# Editing a nanobody against a Leptospira DUF86 protein

The nanobody covers a helical surface on a DUF86 domain-containing protein from Leptospira, where aromatic side chains lie among glutamates, glutamines and a methionine.

Target sequence: MFAEFLFYCKELEKFIYQNQIQEFEENSQDAFFAEQFLEMIHKESLKIPASEKAKYPKVPWKKIDSFWQEDLARAYEYIDRRALYSICAHEIPRIIKEWK

Starting nanobody: QVQLVESGGGMVQPGGSLRLSCAASGFTFSDYFMSWVRRAPGKGPEWVSTILISGGRAVYADSVKGRFTISRDNAKNTLYLQMNSLKPEDTALYYCARGRIPTPSFESDHWGQGTQVTVSS

The structures and binding effects described here may be plausible, but all are computed and none is measured. Numbering runs sequentially along each chain and follows no antibody scheme.

At the start, the binder's CDR1 touches target M40, and CDR2 lies over target Q29, F32, F33, E35 and Q36. CDR3 reaches from target E4, F7 and Y8 across to F33 and F37. Each round edits the incumbent, the best design so far, and is judged against it.

## Round 1: V59→S

Q: What follows when V59→S puts a small polar residue in CDR2?

A: The score is about level, and the incumbent stays. Valine contacts target Q29, F32 and F33, whereas serine keeps only F32. Contacts also shift elsewhere, and new ones, such as binder W47 against target Q29, may offset the loss.

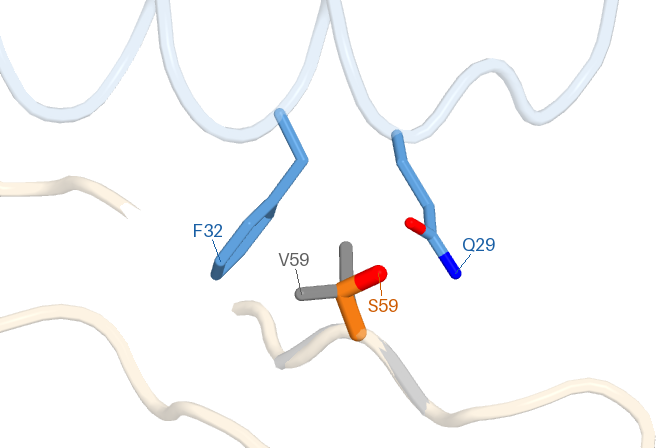
V59→S near target Q29 and F32 (blue), with the old side chain in gray, the new in orange and the old binder laid onto the new pose. Dashes in these pictures mark polar contacts in a single prediction; the description keeps to bonds found in a majority of the models.

## Round 2: L52→S and V59→S

Q: How does V59→S fare alongside a second CDR2 edit, L52→S?

A: The modelled interface improves, and both edits enter the incumbent. Leucine rests against target F32 and Q36, while S52 only grazes Q36. Binder S59 again keeps just target F32. Since V59→S alone is neutral, the gain probably depends on L52→S, perhaps because a smaller residue lets the loop settle more comfortably.

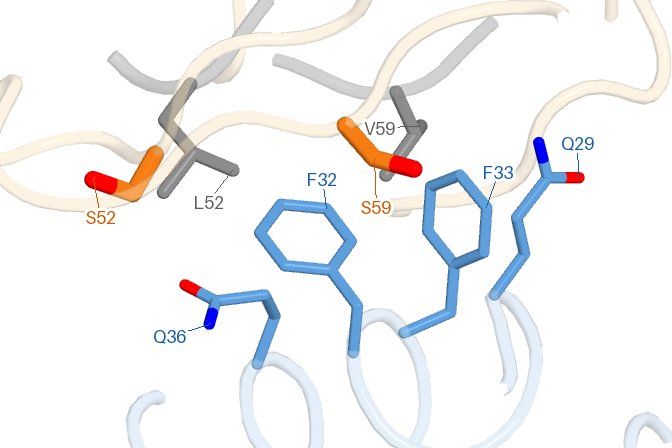
L52→S and V59→S with target Q29, F32, F33 and Q36.

## Round 3: A58→Y and P104→I

Q: What comes of pairing A58→Y in CDR2 with P104→I in CDR3?

A: The pair is inferior by the score and is dropped. Position 58 still skims target F32, and 104 still meets target F33. However, binder W47 loses target F33 and binder T103 loses target F37. Those losses may explain the decline, but neither edit can be singled out.

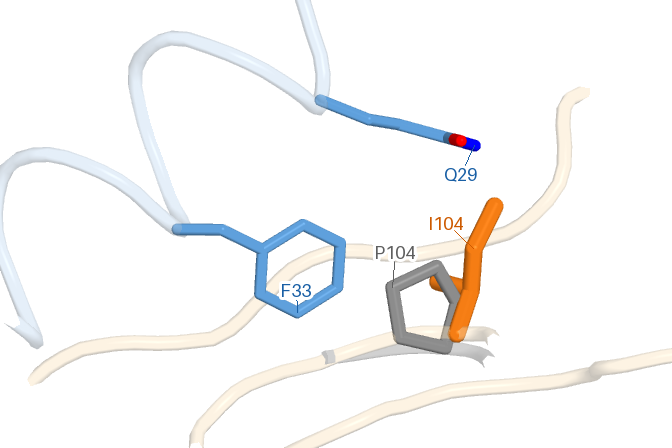
P104→I beside target Q29 and F33.

## Round 4: F33→N

Q: In the binder's CDR1, F33→N trades a ring for an amide. With what effect?

A: Predicted affinity is essentially unchanged, so phenylalanine stays. The ring lies against target Q36 and M40. Asparagine gives up M40 but adds a hydrogen bond to Q36, which plausibly compensates.

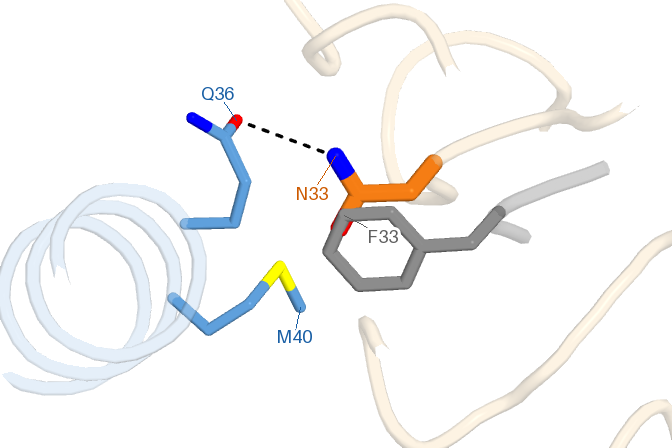
Binder F33→N with target Q36 and M40.

## Round 5: S52→T and R57→Q

Q: How does the design respond to S52→T and R57→Q, both in CDR2?

A: The modelled interaction gets weaker, and neither edit is kept. Threonine presses on target F32 and Q36, where serine makes little contact. Glutamine retains arginine's contact with target F32 but, being uncharged, loses the salt bridge to target E35. Either the added bulk or the lost charge could be responsible.

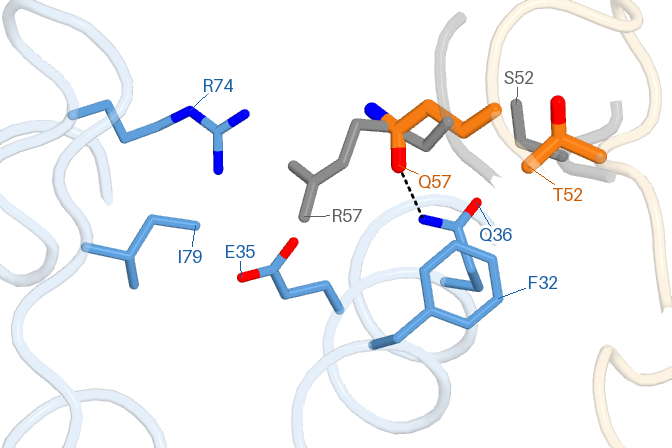
S52→T and R57→Q near target F32, E35 and Q36.

## Round 6: S59→I

Q: What does the branched hydrocarbon of S59→I do in CDR2?

A: The edit is computed to be neutral, and serine remains. Isoleucine reaches target Q29 and F33 as well as the F32 that serine touches. The contacts do not explain why this wider coverage earns nothing.

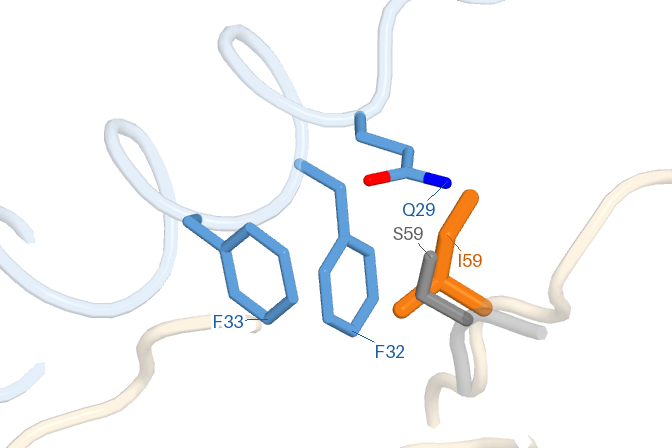
S59→I with target Q29, F32 and F33.

## Round 7: R100→K

Q: R100→K exchanges one positive CDR3 residue for another. How do they compare?

A: They are roughly tied by the score, so arginine stays. Both form a salt bridge with target E4, lean on target F7 and make a backbone hydrogen bond to target Y8. Lysine also lies against Y8. Their shared charge and long aliphatic stem probably let them do the same job.

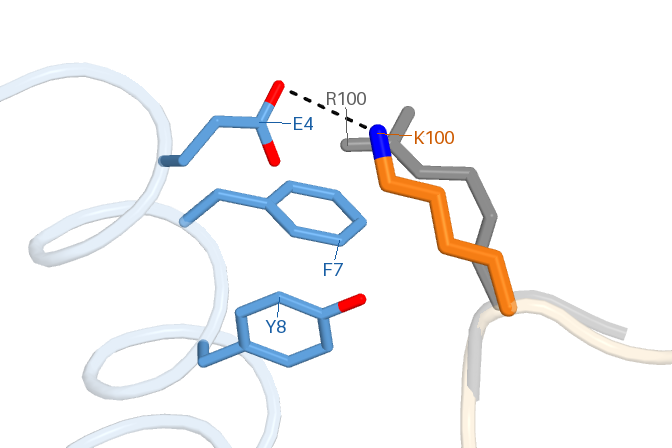
R100→K beside target E4, F7 and Y8.

## Round 8: S59→V

Q: What happens when S59→V returns the starting residue to CDR2?

A: The edit is expected to enhance affinity and is carried forward. Valine adds target Q29 and F33 to serine's F32 contact, and binder I101 gains target Y8. Isoleucine covers the same patch without benefit, so exact shape may count. Valine and serine tie in round 1, which suggests that the preference also depends on what occupies binder position 52.

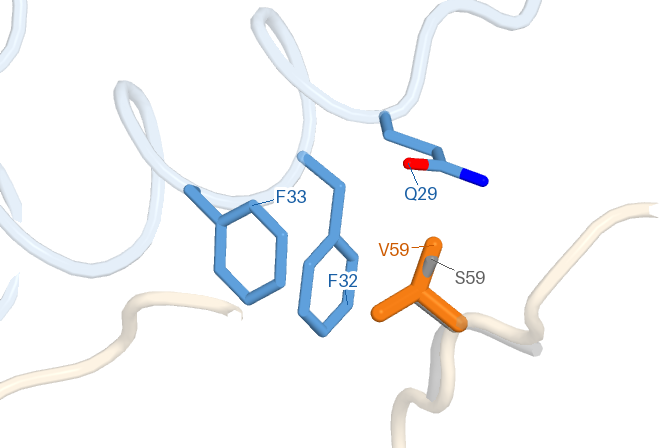
S59→V with target Q29, F32 and F33.

## Round 9: I101→F

Q: What is the effect of an aromatic ring in CDR3, through I101→F?

A: The modelled interface deteriorates sharply, and the edit is rejected. Isoleucine nestles among target F7, Y8, E11 and F37. With phenylalanine, the binder cannot be placed reliably, so there are no new contacts to interpret. The rigid ring may simply not fit this space.

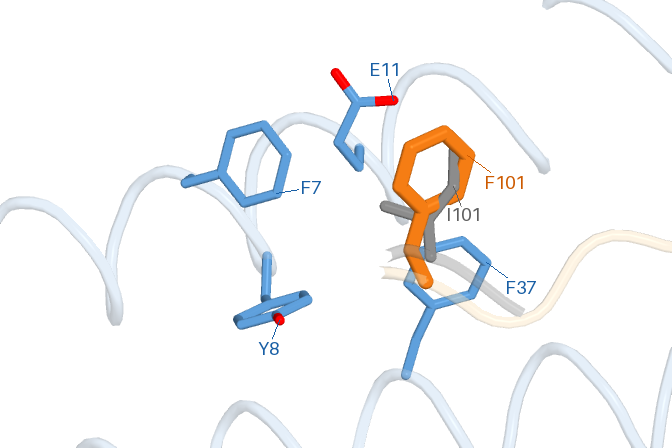
I101→F among target F7, Y8, E11 and F37.

## Round 10: S52→Q and A58→G

Q: Within CDR2, S52→Q lengthens one side chain and A58→G removes another. What results?

A: Together they are computed to be unfavorable, and the incumbent stands. Glutamine lies against target F32 and Q36, which serine hardly engages, while glycine, like alanine, only brushes F32. The result fits a preference for a small residue at 52, although glycine's flexibility could also carry a cost.

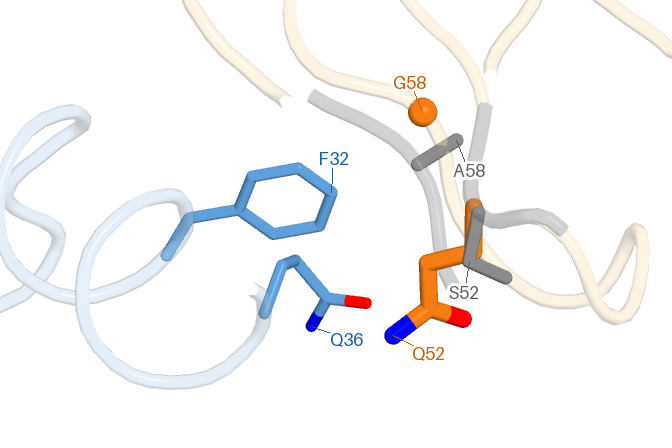
S52→Q and A58→G near target F32 and Q36.

## Round 11: A58→M and P102→W

Q: How do A58→M in CDR2 and P102→W in CDR3 perform together?

A: This variant is far inferior by the score and is discarded. It has no dependable bound arrangement. In the incumbent, P102 sits against target Q36 and F37, while A58 scarcely reaches target F32. Replacing a compact, loop-stiffening proline with tryptophan is the likelier cause, though the edits are not separated.

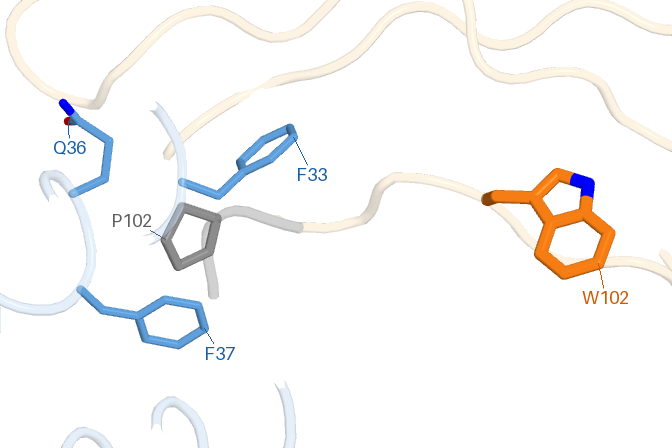
P102→W with target F33, Q36 and F37, the variant laid onto the earlier design's pose.

## Round 12: F33→M

Q: What does the flexible, nonpolar side chain of F33→M do in the binder's CDR1?

A: It is expected to reduce affinity and is not kept. Methionine holds target Q36 but loses target M40, and binder I101 loses target Y8. A new salt bridge between binder D31 and target K43 apparently falls short of compensating. Asparagine also loses M40, but supplies a hydrogen bond that methionine lacks, which may account for the difference.

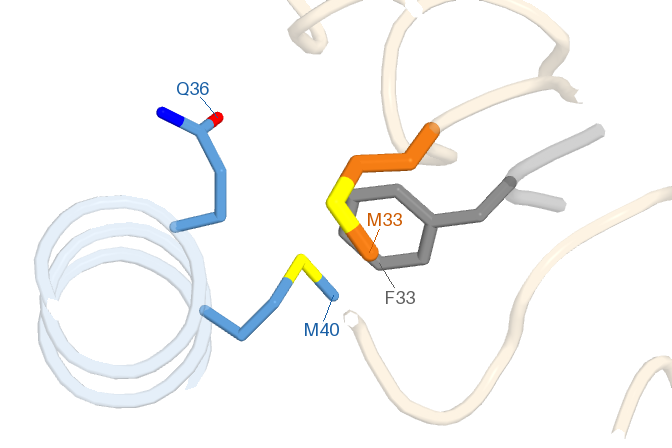
Binder F33→M beside target Q36 and M40.

## Round 13: A58→W

Q: A58→W brings the largest side chain into CDR2. How does it fare?

A: The modelled interaction holds steady, and alanine stays. Both residues make only glancing contact with target F32, so this position seems to have room for bulk without profiting from it.

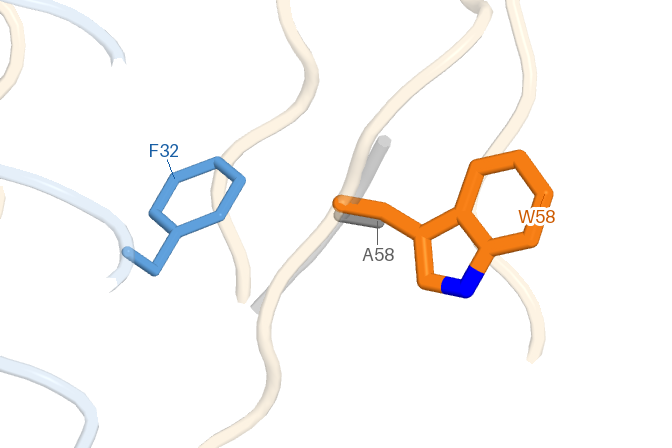
A58→W near target F32.

## Round 14: P104→K

Q: What changes when P104→K places a long, charged residue in CDR3?

A: The modelled interaction gets stronger, and K104 joins the incumbent. Lysine preserves proline's contact with target F33 and adds a hydrogen bond to target Q29, although binder T103 loses target F37. A hydrocarbon stem with a polar tip appears well matched to a ring with an amide nearby.

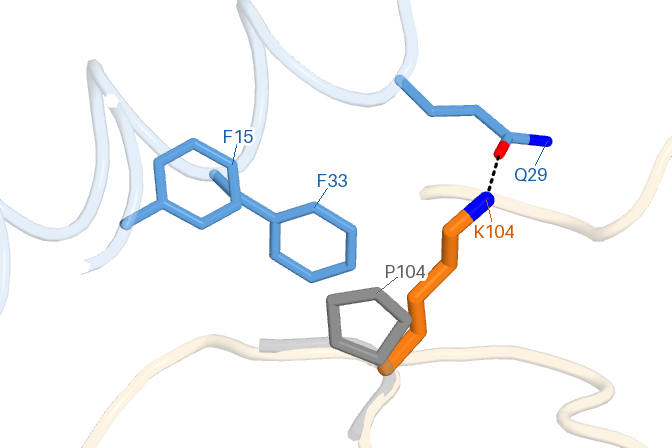
P104→K with target F15, Q29 and F33.

## Round 15: R57→T and I101→H

Q: What is the outcome of R57→T in CDR2 combined with I101→H in CDR3?

A: The pair is computed to be strongly unfavorable and is dropped. No trustworthy pose emerges. The edits remove both the arginine that pairs with target E35 and the isoleucine that fits against target F7, Y8 and F37. Round 9 suggests that rings suit position 101 poorly, but either edit could contribute.

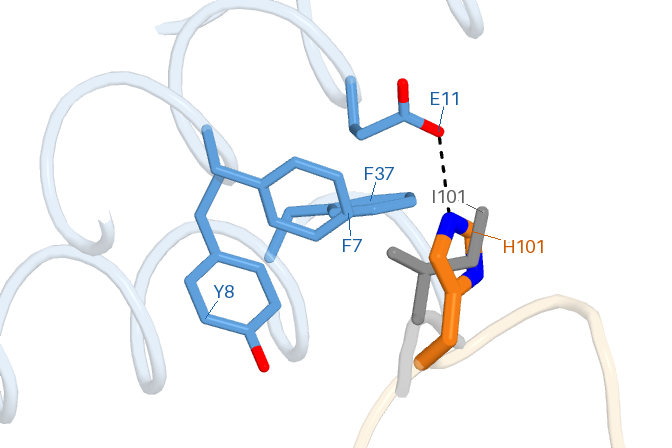
I101→H among target F7, Y8, E11 and F37.

## Round 16: K104→M

Q: K104→M puts a long but uncharged side chain in CDR3. How does it compare?

A: The modelled interface deteriorates, so lysine remains. Methionine still contacts target F33, but the hydrogen bond to target Q29 is gone. This supports the inference that lysine's polar tip contributes to its advantage.

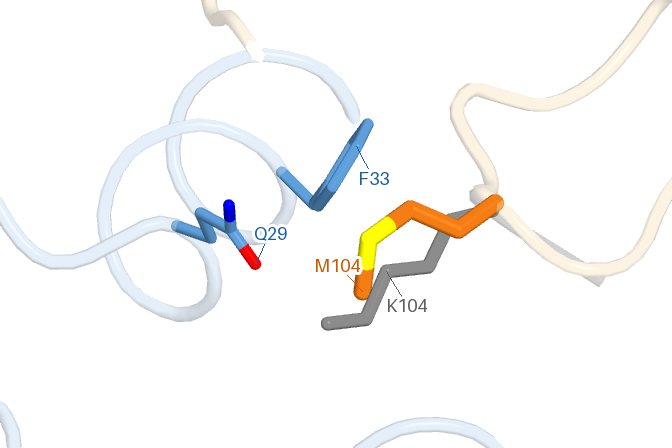
K104→M beside target Q29 and F33.

## Round 17: S52→G

Q: What happens in CDR2 when S52→G removes the side chain altogether?

A: Expected affinity hardly moves, and serine is retained. Both residues lie at the very edge of contact with target F32 and Q36. Serine's value therefore seems to come from its small size more than its hydroxyl.

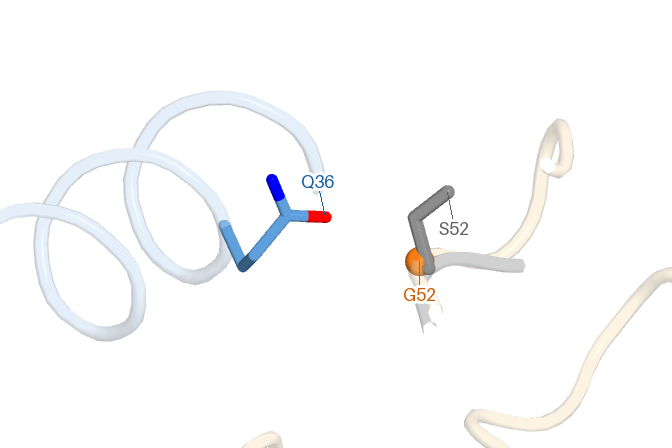
S52→G near target Q36.

## Round 18: V59→Y and R100→S

Q: Where do V59→Y in CDR2 and R100→S in CDR3 leave the design?

A: The modelled interaction gets much weaker, and both edits are rejected. Tyrosine keeps target Q29 and F32 but loses target F33. Serine sustains none of arginine's contacts with target E4, F7 and Y8. The binder shifts, gaining contacts with target E39 and K43 while binder I101 loses target F7 and binder P102 loses target Q36. Crowding at 59, a lost anchor at 100 or both could drive the shift.

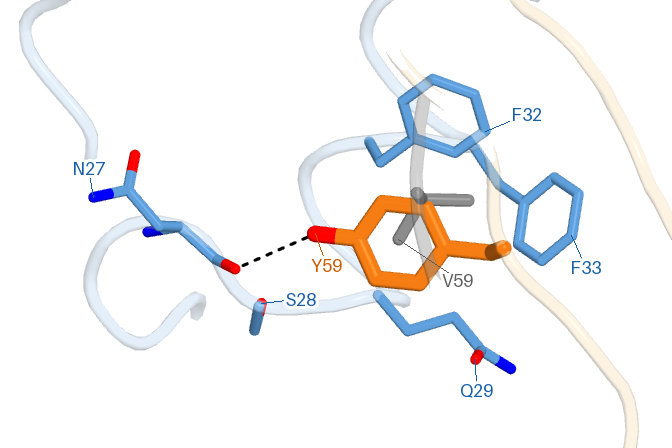
V59→Y with target Q29, F32 and F33.

## The design with L52→S and P104→K

The best design overall is the incumbent from round 14. With valine back at 59, it differs from the start only by L52→S and P104→K. It is far superior to the start by the score, and its interface is predicted with moderate confidence.

Final nanobody: QVQLVESGGGMVQPGGSLRLSCAASGFTFSDYFMSWVRRAPGKGPEWVSTISISGGRAVYADSVKGRFTISRDNAKNTLYLQMNSLKPEDTALYYCARGRIPTKSFESDHWGQGTQVTVSS

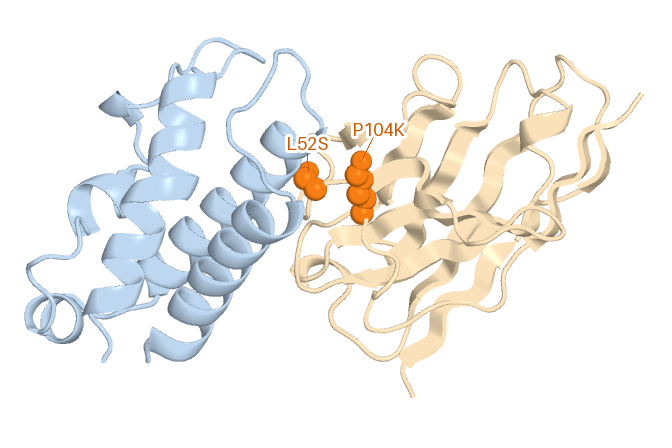
The whole final complex, with the target in pale blue, the binder in pale orange and the side chains from L52→S and P104→K as orange spheres.

## What this target wants from a binder

In CDR3, the predictions favor compact nonpolar residues flanked by long positive ones. Binder I101 fits against target F7, Y8 and F37, and binder P102 against target Q36 and F37. Arginine or lysine at 100 pairs with target E4, while lysine at 104 engages both target F33 and Q29.

In CDR2, they favor serine or glycine at 52 and, alongside S52, valine at 59 to cover target Q29, F32 and F33. The salt bridge from binder R57 to target E35 looks worth keeping, although no round isolates it. Position 58 appears to offer little. In CDR1, binder position 33 can use either phenylalanine to reach target M40 or asparagine to hydrogen-bond with target Q36. Binder framework residues W47 and Y60, never edited, also contact target Q29.

The predictions disfavor phenylalanine at binder position 101 and methionine at 33 or 104. Paired edits suggest, less firmly, avoiding larger residues at 52, histidine at 101, tryptophan at 102, and tyrosine at 59 combined with serine at 100.